Designing a minibinder against a SPOR domain-containing protein

A leucine at the end of a beta strand offers a hydrophobic foothold on the target, a SPOR domain-containing protein. Valines and threonines on nearby strands extend this surface, and charged residues border it. The binder is a helical minibinder of 71 residues. Every structure described here, and every gain, loss or lack of change in binding, is a computational estimate rather than a measurement.

Target sequence: MAETLSNHRLTVSLLGSGYAAVHLVDVTDESGTYTDVQQTGIGRYATREEAVVEARMWSKSDDIPFEDPQEQGML

Starting binder sequence: SSEELRRFVEEARRRFSPEAAERLIERFEELRRFGSPGAGRAALALIERYSADDAEALLEIRIRERERRAQ

Modelled complex:
Amino acid sequence: MAETLSNHRLTVSLLGSGYAAVHLVDVTDESGTYTDVQQTGIGRYATREEAVVEARMWSKSDDIPFEDPQEQGML
Amino acid sequence: SSEELRRFVEEARRRFSPEAAERLIERFEELRRFGSPGAGRAALALIERYSADDAEALLEIRIRERERRAQ
Repeated sequence: MAETLSNHRLTVSLLGSGYAAVHLVDVTDESGTYTDVQQTGIGRYATREEAVVEARMWSKSDDIPFEDPQEQGML
Repeated sequence: SSEELRRFVEEARRRFSPEAAERLIERFEELRRFGSPGAGRAALALIERYSADDAEALLEIRIRERERRAQ
């Protein structure tokens, strides 16, 4: 196998147009492991909590773990 | 690879404002310092699919994950 995907998880991040659900995955090849963005949700929301609703629905639908949102609204 | 860097720079400058392109290029260079073998391909896909601001935020996520793993 040339590449292996693992550690699928959903998180919520602030993107340029608003909060969004983000599907992260780890990619492992012969050189090592790195994190890639598999896909984002379609929604862009004014609040983190709105994006969390989408992430929880996505998590349940596709059986992907949702990681707890961090309290890092601004860093 | 230097060809992946050139393609990224060329695409960013064609599609986005000079300031946005420079920020994206800086993020790409930062990923390169961590020796990320997929940085060029994954980063090019991001700027093809997302706006400059969204792509920059997604690259920041990759950088923070790489930093966490390096420590």

At the start, the binder makes most of its contacts through helix 4. Its D54, A57 and L58 gather around that leucine, target L15, while its I61 rests on target S13 and L24. Farther along the helix, E65 and R69 form salt bridges with target R9 and D26, respectively. Each round mutates the best design so far, called the template, and is judged against it.

Round 1 combines S36N, D53E and A57V. Binder S36, in a loop, grazes target Y34; on helix 4, D53 grazes target G16 and A57 rests against target L15. Predicted binding is weaker, and the template is retained. The variant cannot be placed on the target with confidence, so its contacts are unknown. A branched valine may crowd L15, but its effect cannot be separated from those of the other mutations.

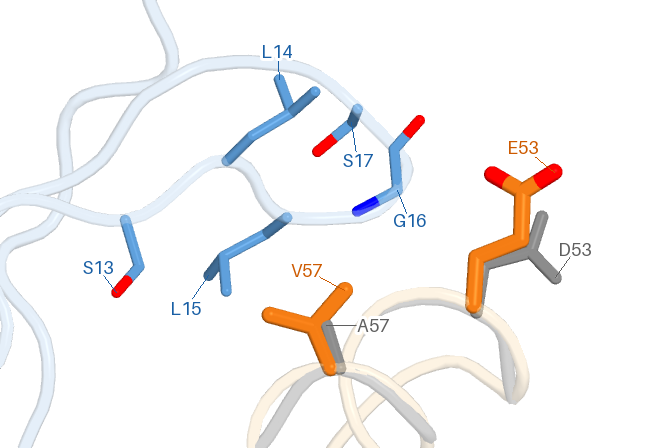
A57V and D53E laid onto the template's pose near target L15 and G16, with old side chains gray, new ones orange and target residues blue. The close-ups each come from a single predicted structure, whose polar contacts are dashed; some don't hold up in repeat predictions, and the text doesn't count them.

Round 2 makes A42S on helix 3, where the alanine only brushes target D36. The variant comes out ahead in the prediction and becomes the template. The serine forms a hydrogen bond to D36, which probably explains the gain: a hydroxyl gives the carboxylate a partner while adding little bulk.

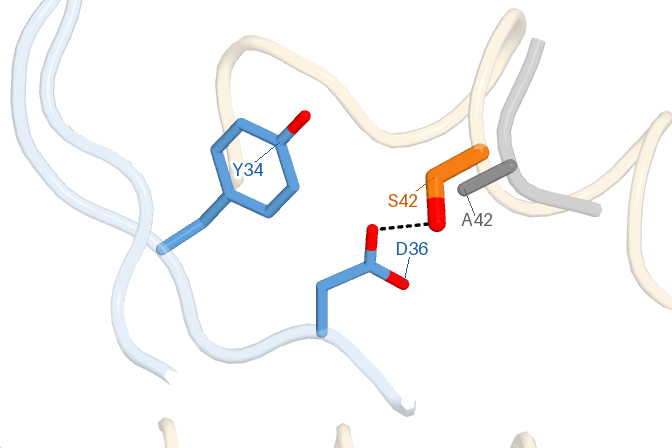
A42S beside target Y34 and D36.

Round 3 pairs E29R on helix 2 with G40A on helix 3. Neither original residue has a lasting contact with the target. Predicted binding is improved, and both mutations are carried forward. The new residues make no lasting contact either, and binder P37 loses its touch on target S31, so the contacts do not explain the result. Alanine may steady the helix better than glycine, or the added positive charge may suit this acidic target.

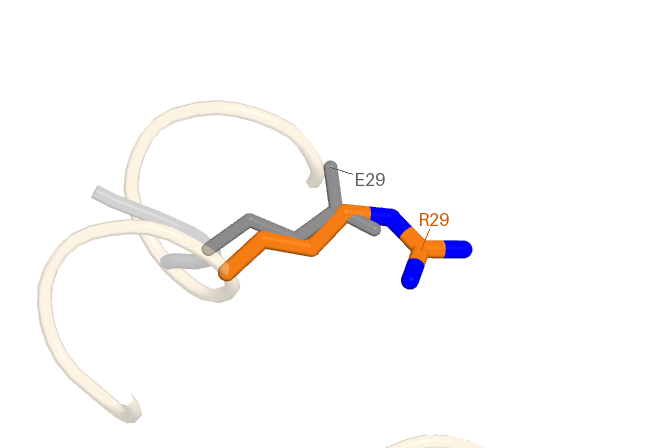
E29R, with no target residue near enough to be drawn.

Round 4 introduces L46E and R49E on helix 3. Binder L46 lightly touches target V37, and R49 donates a hydrogen bond to the backbone of target Q38. Predicted binding is much weaker, so neither is kept. E46 still just reaches V37, but E49 makes no lasting contact. Although binder S36 now meets target Y34, binder L58, I61 and R62 all lose contacts. Glutamate cannot replace arginine as a donor, and it is a poor neighbor for valine, so either mutation could be responsible.

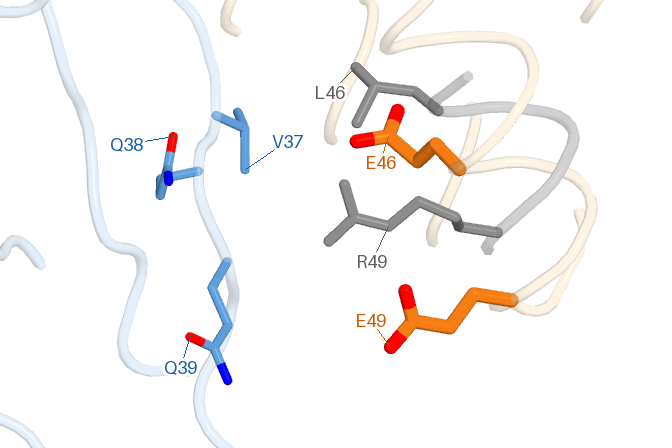
R49E and L46E near target V37, Q38 and Q39.

Round 5 alters helix 4 with A57L, L58E and E65M. Binder A57 touches target L15, and L58 nestles among target L15, V22, V37 and T40. Binder E65 pairs with target R9 and lies against target L24 and T35. The variant comes out far behind in the prediction and is dropped. No reliable bound arrangement emerges. Burying a charge in the hydrophobic patch is a plausible cause, though the extra bulk at 57 and the removal of the acid at 65 may also matter.

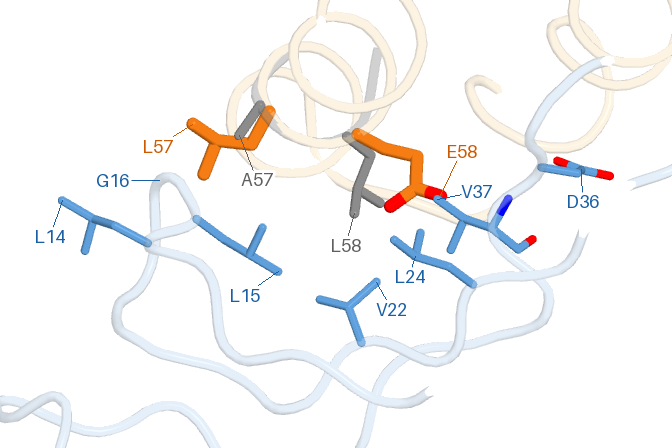
L58E and A57L laid onto the template's pose near target L15, V22 and V37.

Round 6 brings R32A, Y50F and R66E. Binder R32, on helix 2, has no regular target partner. The loop residue Y50 leans on target T40 and bonds to its backbone, while R66, on helix 4, skims target T33. Predicted binding is stronger, and all three enter the template.

A32 remains out of contact, and F50 keeps the packing without the hydrogen bond. E66 lies against target Y34 and hydrogen bonds to both the backbone and side chain of target T35, while binder R69 settles onto target T33 and Y34. These new contacts suggest a contribution from R66E, but no variant tests it alone.

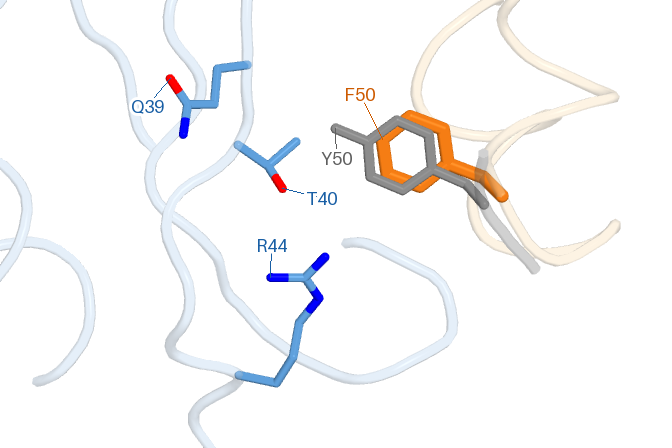
Y50F near target Q39, T40 and R44.

Round 7 tests R62Q on helix 4. The arginine bonds to the backbone of target T35, lies against target D36 and V37, and forms a salt bridge with D36. Predicted binding is improved, and the mutation is adopted. Glutamine retains only the backbone bond, but helix 3 gains contacts: binder R41 pairs with target D29, L46 packs against target V37, and R49 bonds to the V37 backbone. The shorter, neutral side chain may let that helix sit closer, which would outweigh the lost salt bridge.

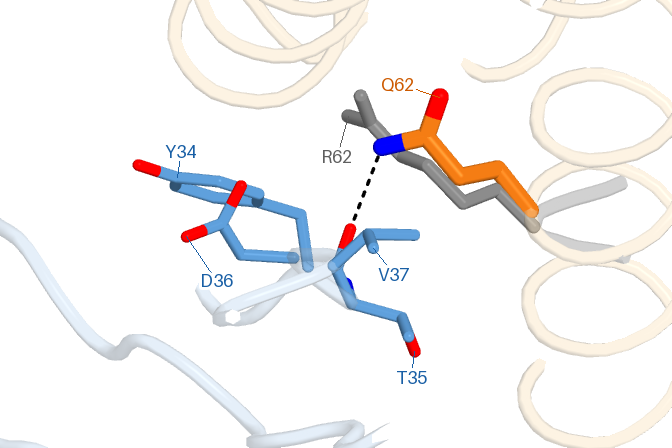
R62Q beside target T35, D36 and V37.

Round 8 combines D53N and E65K on helix 4. Binder D53 rests on target G16, while E65 pairs with target R9 and touches target L24 and T35. Predicted binding is greatly reduced, and the template stands. N53 keeps its contact, but K65 leaves L24 and puts a positive charge beside R9. Binder R69 gains a bond to the backbone of target T33. Turning attraction into repulsion is the likeliest cause of the loss, although a share for D53N cannot be excluded.

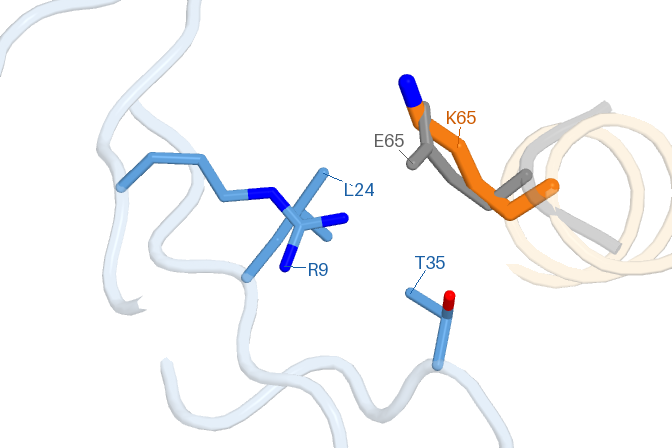
E65K near target R9, L24 and T35.

Round 9 makes A39L on helix 3, where the alanine sits against target Y34. Predicted binding is essentially unchanged, and the template keeps alanine. Leucine touches the same ring, and binder E66 regains a hydrogen bond to the side chain of target T35. A small side chain apparently supplies most of the useful packing here.

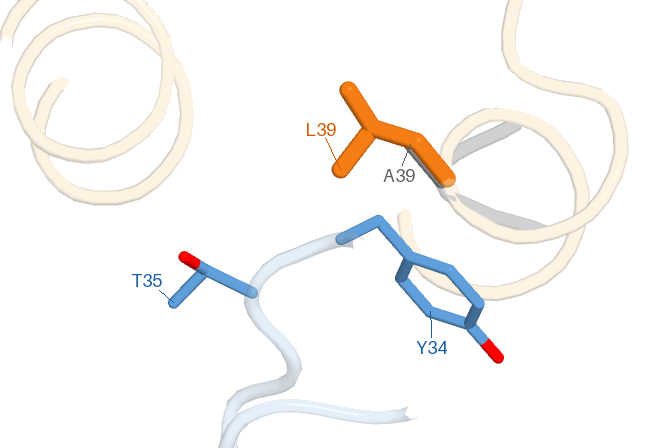
A39L beside target Y34 and T35.

Round 10 tests R69A near the end of helix 4. The arginine forms a salt bridge with target D26, lies along target T33 and Y34, and hydrogen bonds to target T35, though it also sits near the like charge of target R9. Predicted binding is far weaker, and the mutation is discarded. Alanine holds none of these contacts, and the binder takes up a different pose. The arginine therefore seems to anchor this end of the helix, more than repaying any repulsion from R9.

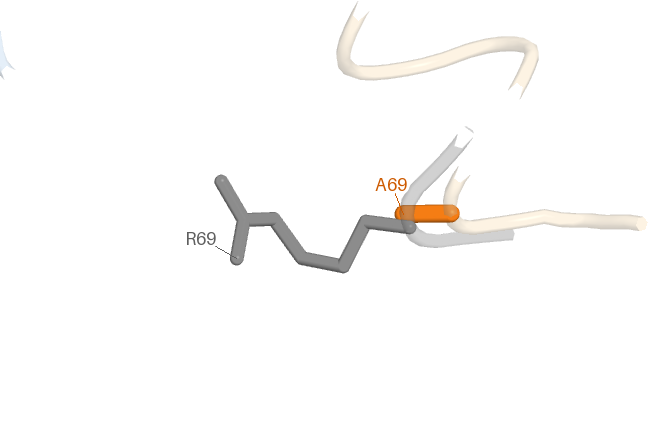
R69A with the template laid onto the variant's pose and no target residue near enough to be drawn.

Round 11 combines R49Q, L58V and R69Y. Binder R49 bonds to the backbone of target V37 and Q38, L58 fills the hydrophobic patch, and R69 engages target D26 and T33 through T35. In the prediction this variant falls far behind, leaving the template in place.

Q49 has no stable contact, V58 reaches only target V37, and Y69 hydrogen bonds to D26 and touches target Y34. Binder L46, I61 and Q62 lose contacts too. The interface appears to loosen in several places, and no one mutation can be singled out.

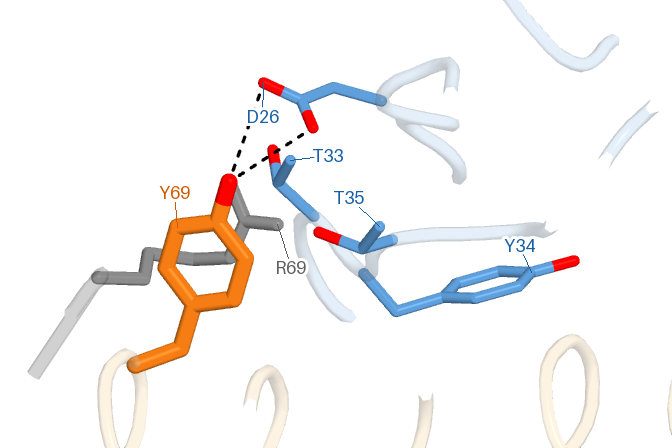
R69Y near target D26, T33, Y34 and T35.

Round 12 makes R69E, replacing the arginine that pairs with target D26 and contacts target T33 through T35. Predicted binding is sharply reduced, so arginine stays. The glutamate gives up those contacts and places its negative charge next to D26, while binder E65 slips off target L24. Although an acid might seem a match for nearby target R9, D26 appears to set the charge preference here.

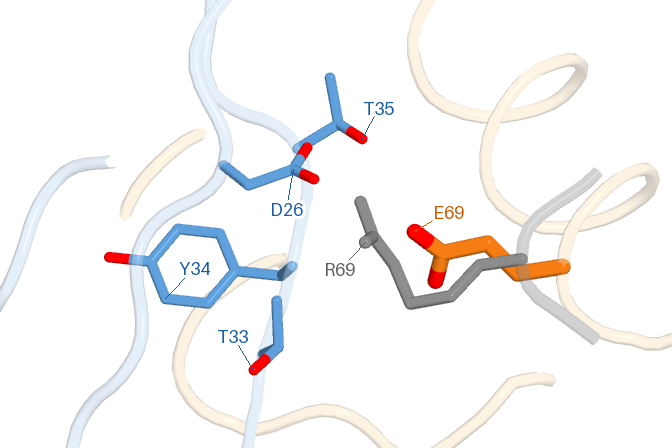
R69E near target D26, T33, Y34 and T35.

Round 13 introduces L46F on helix 3, where leucine lies against target V37. The variant comes out behind in the prediction and is set aside. Phenylalanine still touches V37, but binder R49 loses its bonds to the target backbone, and binder L58 loses target V22. The larger, rigid ring probably props the binder away from the strand, preserving its own contact at its neighbors' expense.

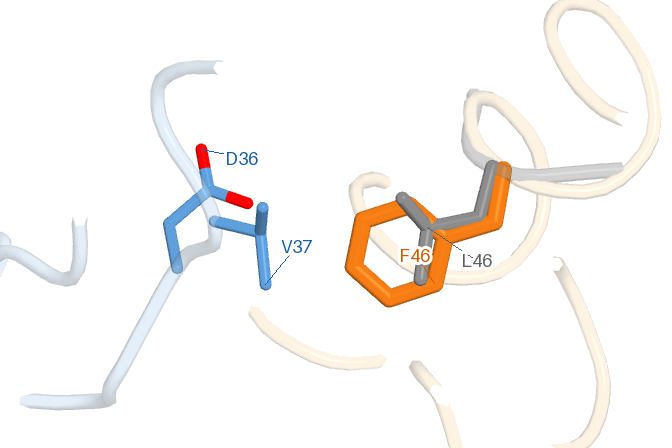
L46F beside target D36 and V37.

Round 14 tests G38W on helix 3. The glycine makes only glancing contact with target D29 and Y34. Predicted binding is much weaker, and glycine is retained. Tryptophan reaches target E3, V27 and Y34, and binder S36, Q62 and R69 gain contacts. However, binder A39 leaves Y34, and R49 loses its bond to the backbone of target V37. The contacts alone do not explain so large a loss; the bulky ring may disturb the seating of helix 3.

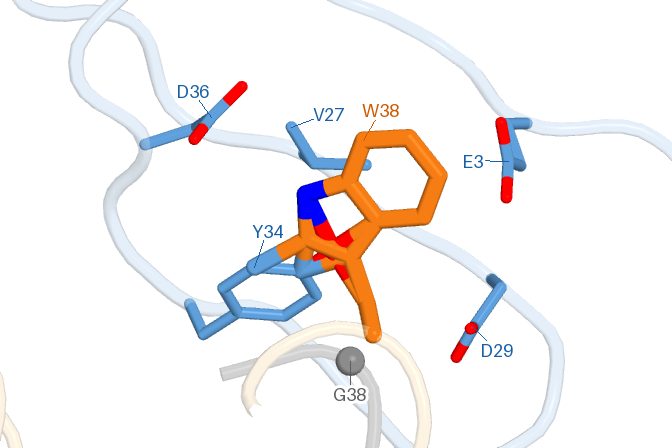
G38W among target E3, V27, D29, Y34 and D36.

Round 15 makes R69Y by itself, again at the arginine that spans target D26 and T33 through T35. Predicted binding is reduced, and the template is kept. Here tyrosine touches only T33, without the bond to D26 seen in round 11. It costs less than alanine or glutamate, perhaps because it retains some packing without repelling D26, but it cannot supply the salt bridge.

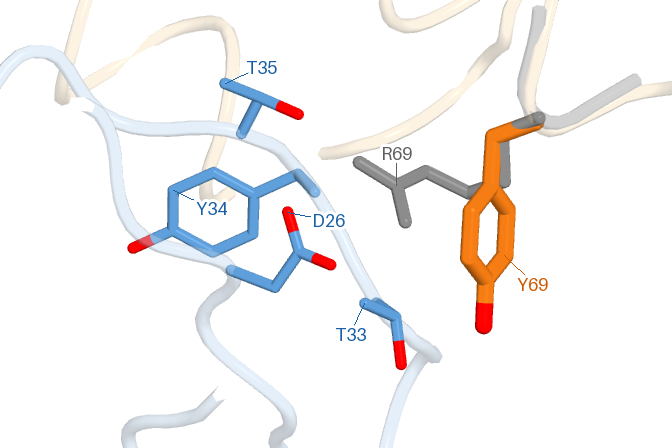
R69Y as a single mutation near target D26, T33, Y34 and T35.

Round 16 introduces L58T on helix 4, where leucine contacts target L15, V22, V37 and T40. Predicted binding is far weaker, and leucine stays. Threonine touches only V37, as valine does in round 11, and binder L46, R49 and D54 lose contacts. Since the nonpolar valine also fails to span the patch, the likely problem is short reach, with threonine's polarity a possible added cost.

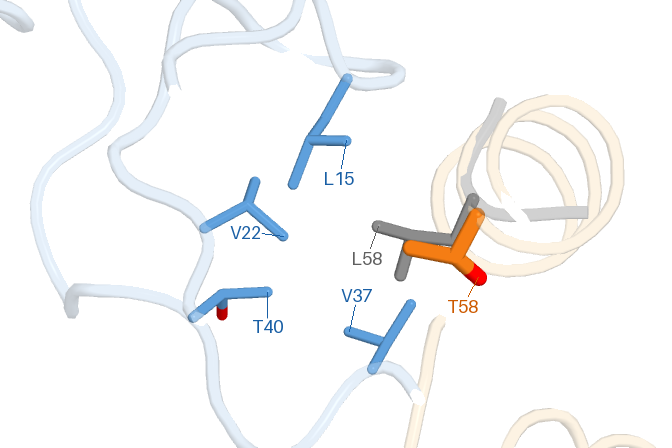
L58T among target L15, V22, V37 and T40.

The best design overall is the template established in round 7. It carries E29R, R32A, G40A, A42S, Y50F, R62Q and R66E. Its predicted binding is far stronger than that of the starting design, and its interface is modelled with confidence.

Final binder sequence: SSEELRRFVEEARRRFSPEAAERLIERFRELARFGSPGAARSALALIERFSADDAEALLEIQIREEERRAQ

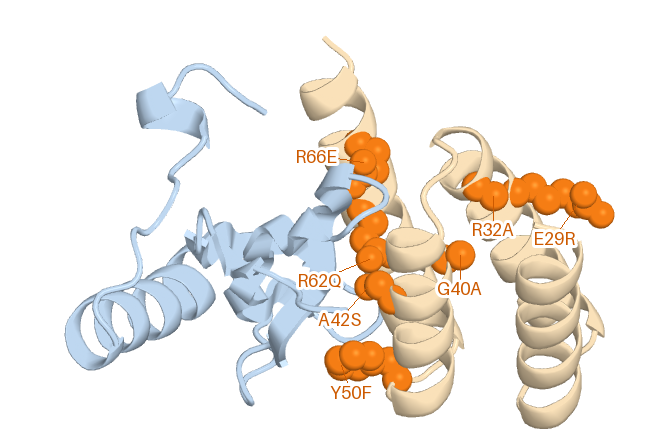
The final complex, with the target pale blue, the binder pale orange and side chains that differ from the start shown as orange spheres.

Against this target, the predictions favor a helix 4 with a hydrophobic center and matched charges on either side. Binder position 58 is best served by leucine, which spans target L15, V22, V37 and T40, flanked by binder A57 and I61. Position 69 favors arginine facing target D26, and position 65 probably needs an acid facing target R9. Binder D54, never mutated, ties the other end to target G16, S17 and R44, while binder Q62 and E66 bond to the backbone of target T35. At 62, glutamine is preferred to arginine.

On helix 3, the predictions favor a small hydroxyl at 42 for target D36, leucine at 46 for target V37, and probably arginine at 49 for the backbone of target V37 and Q38. Extra bulk at binder position 39 brings no clear benefit. The changes they disfavor are large aromatic rings at 38 or 46, short or charged residues at 58, loss of the arginine at 69, and charge reversals at the salt bridges to target R9 and D26.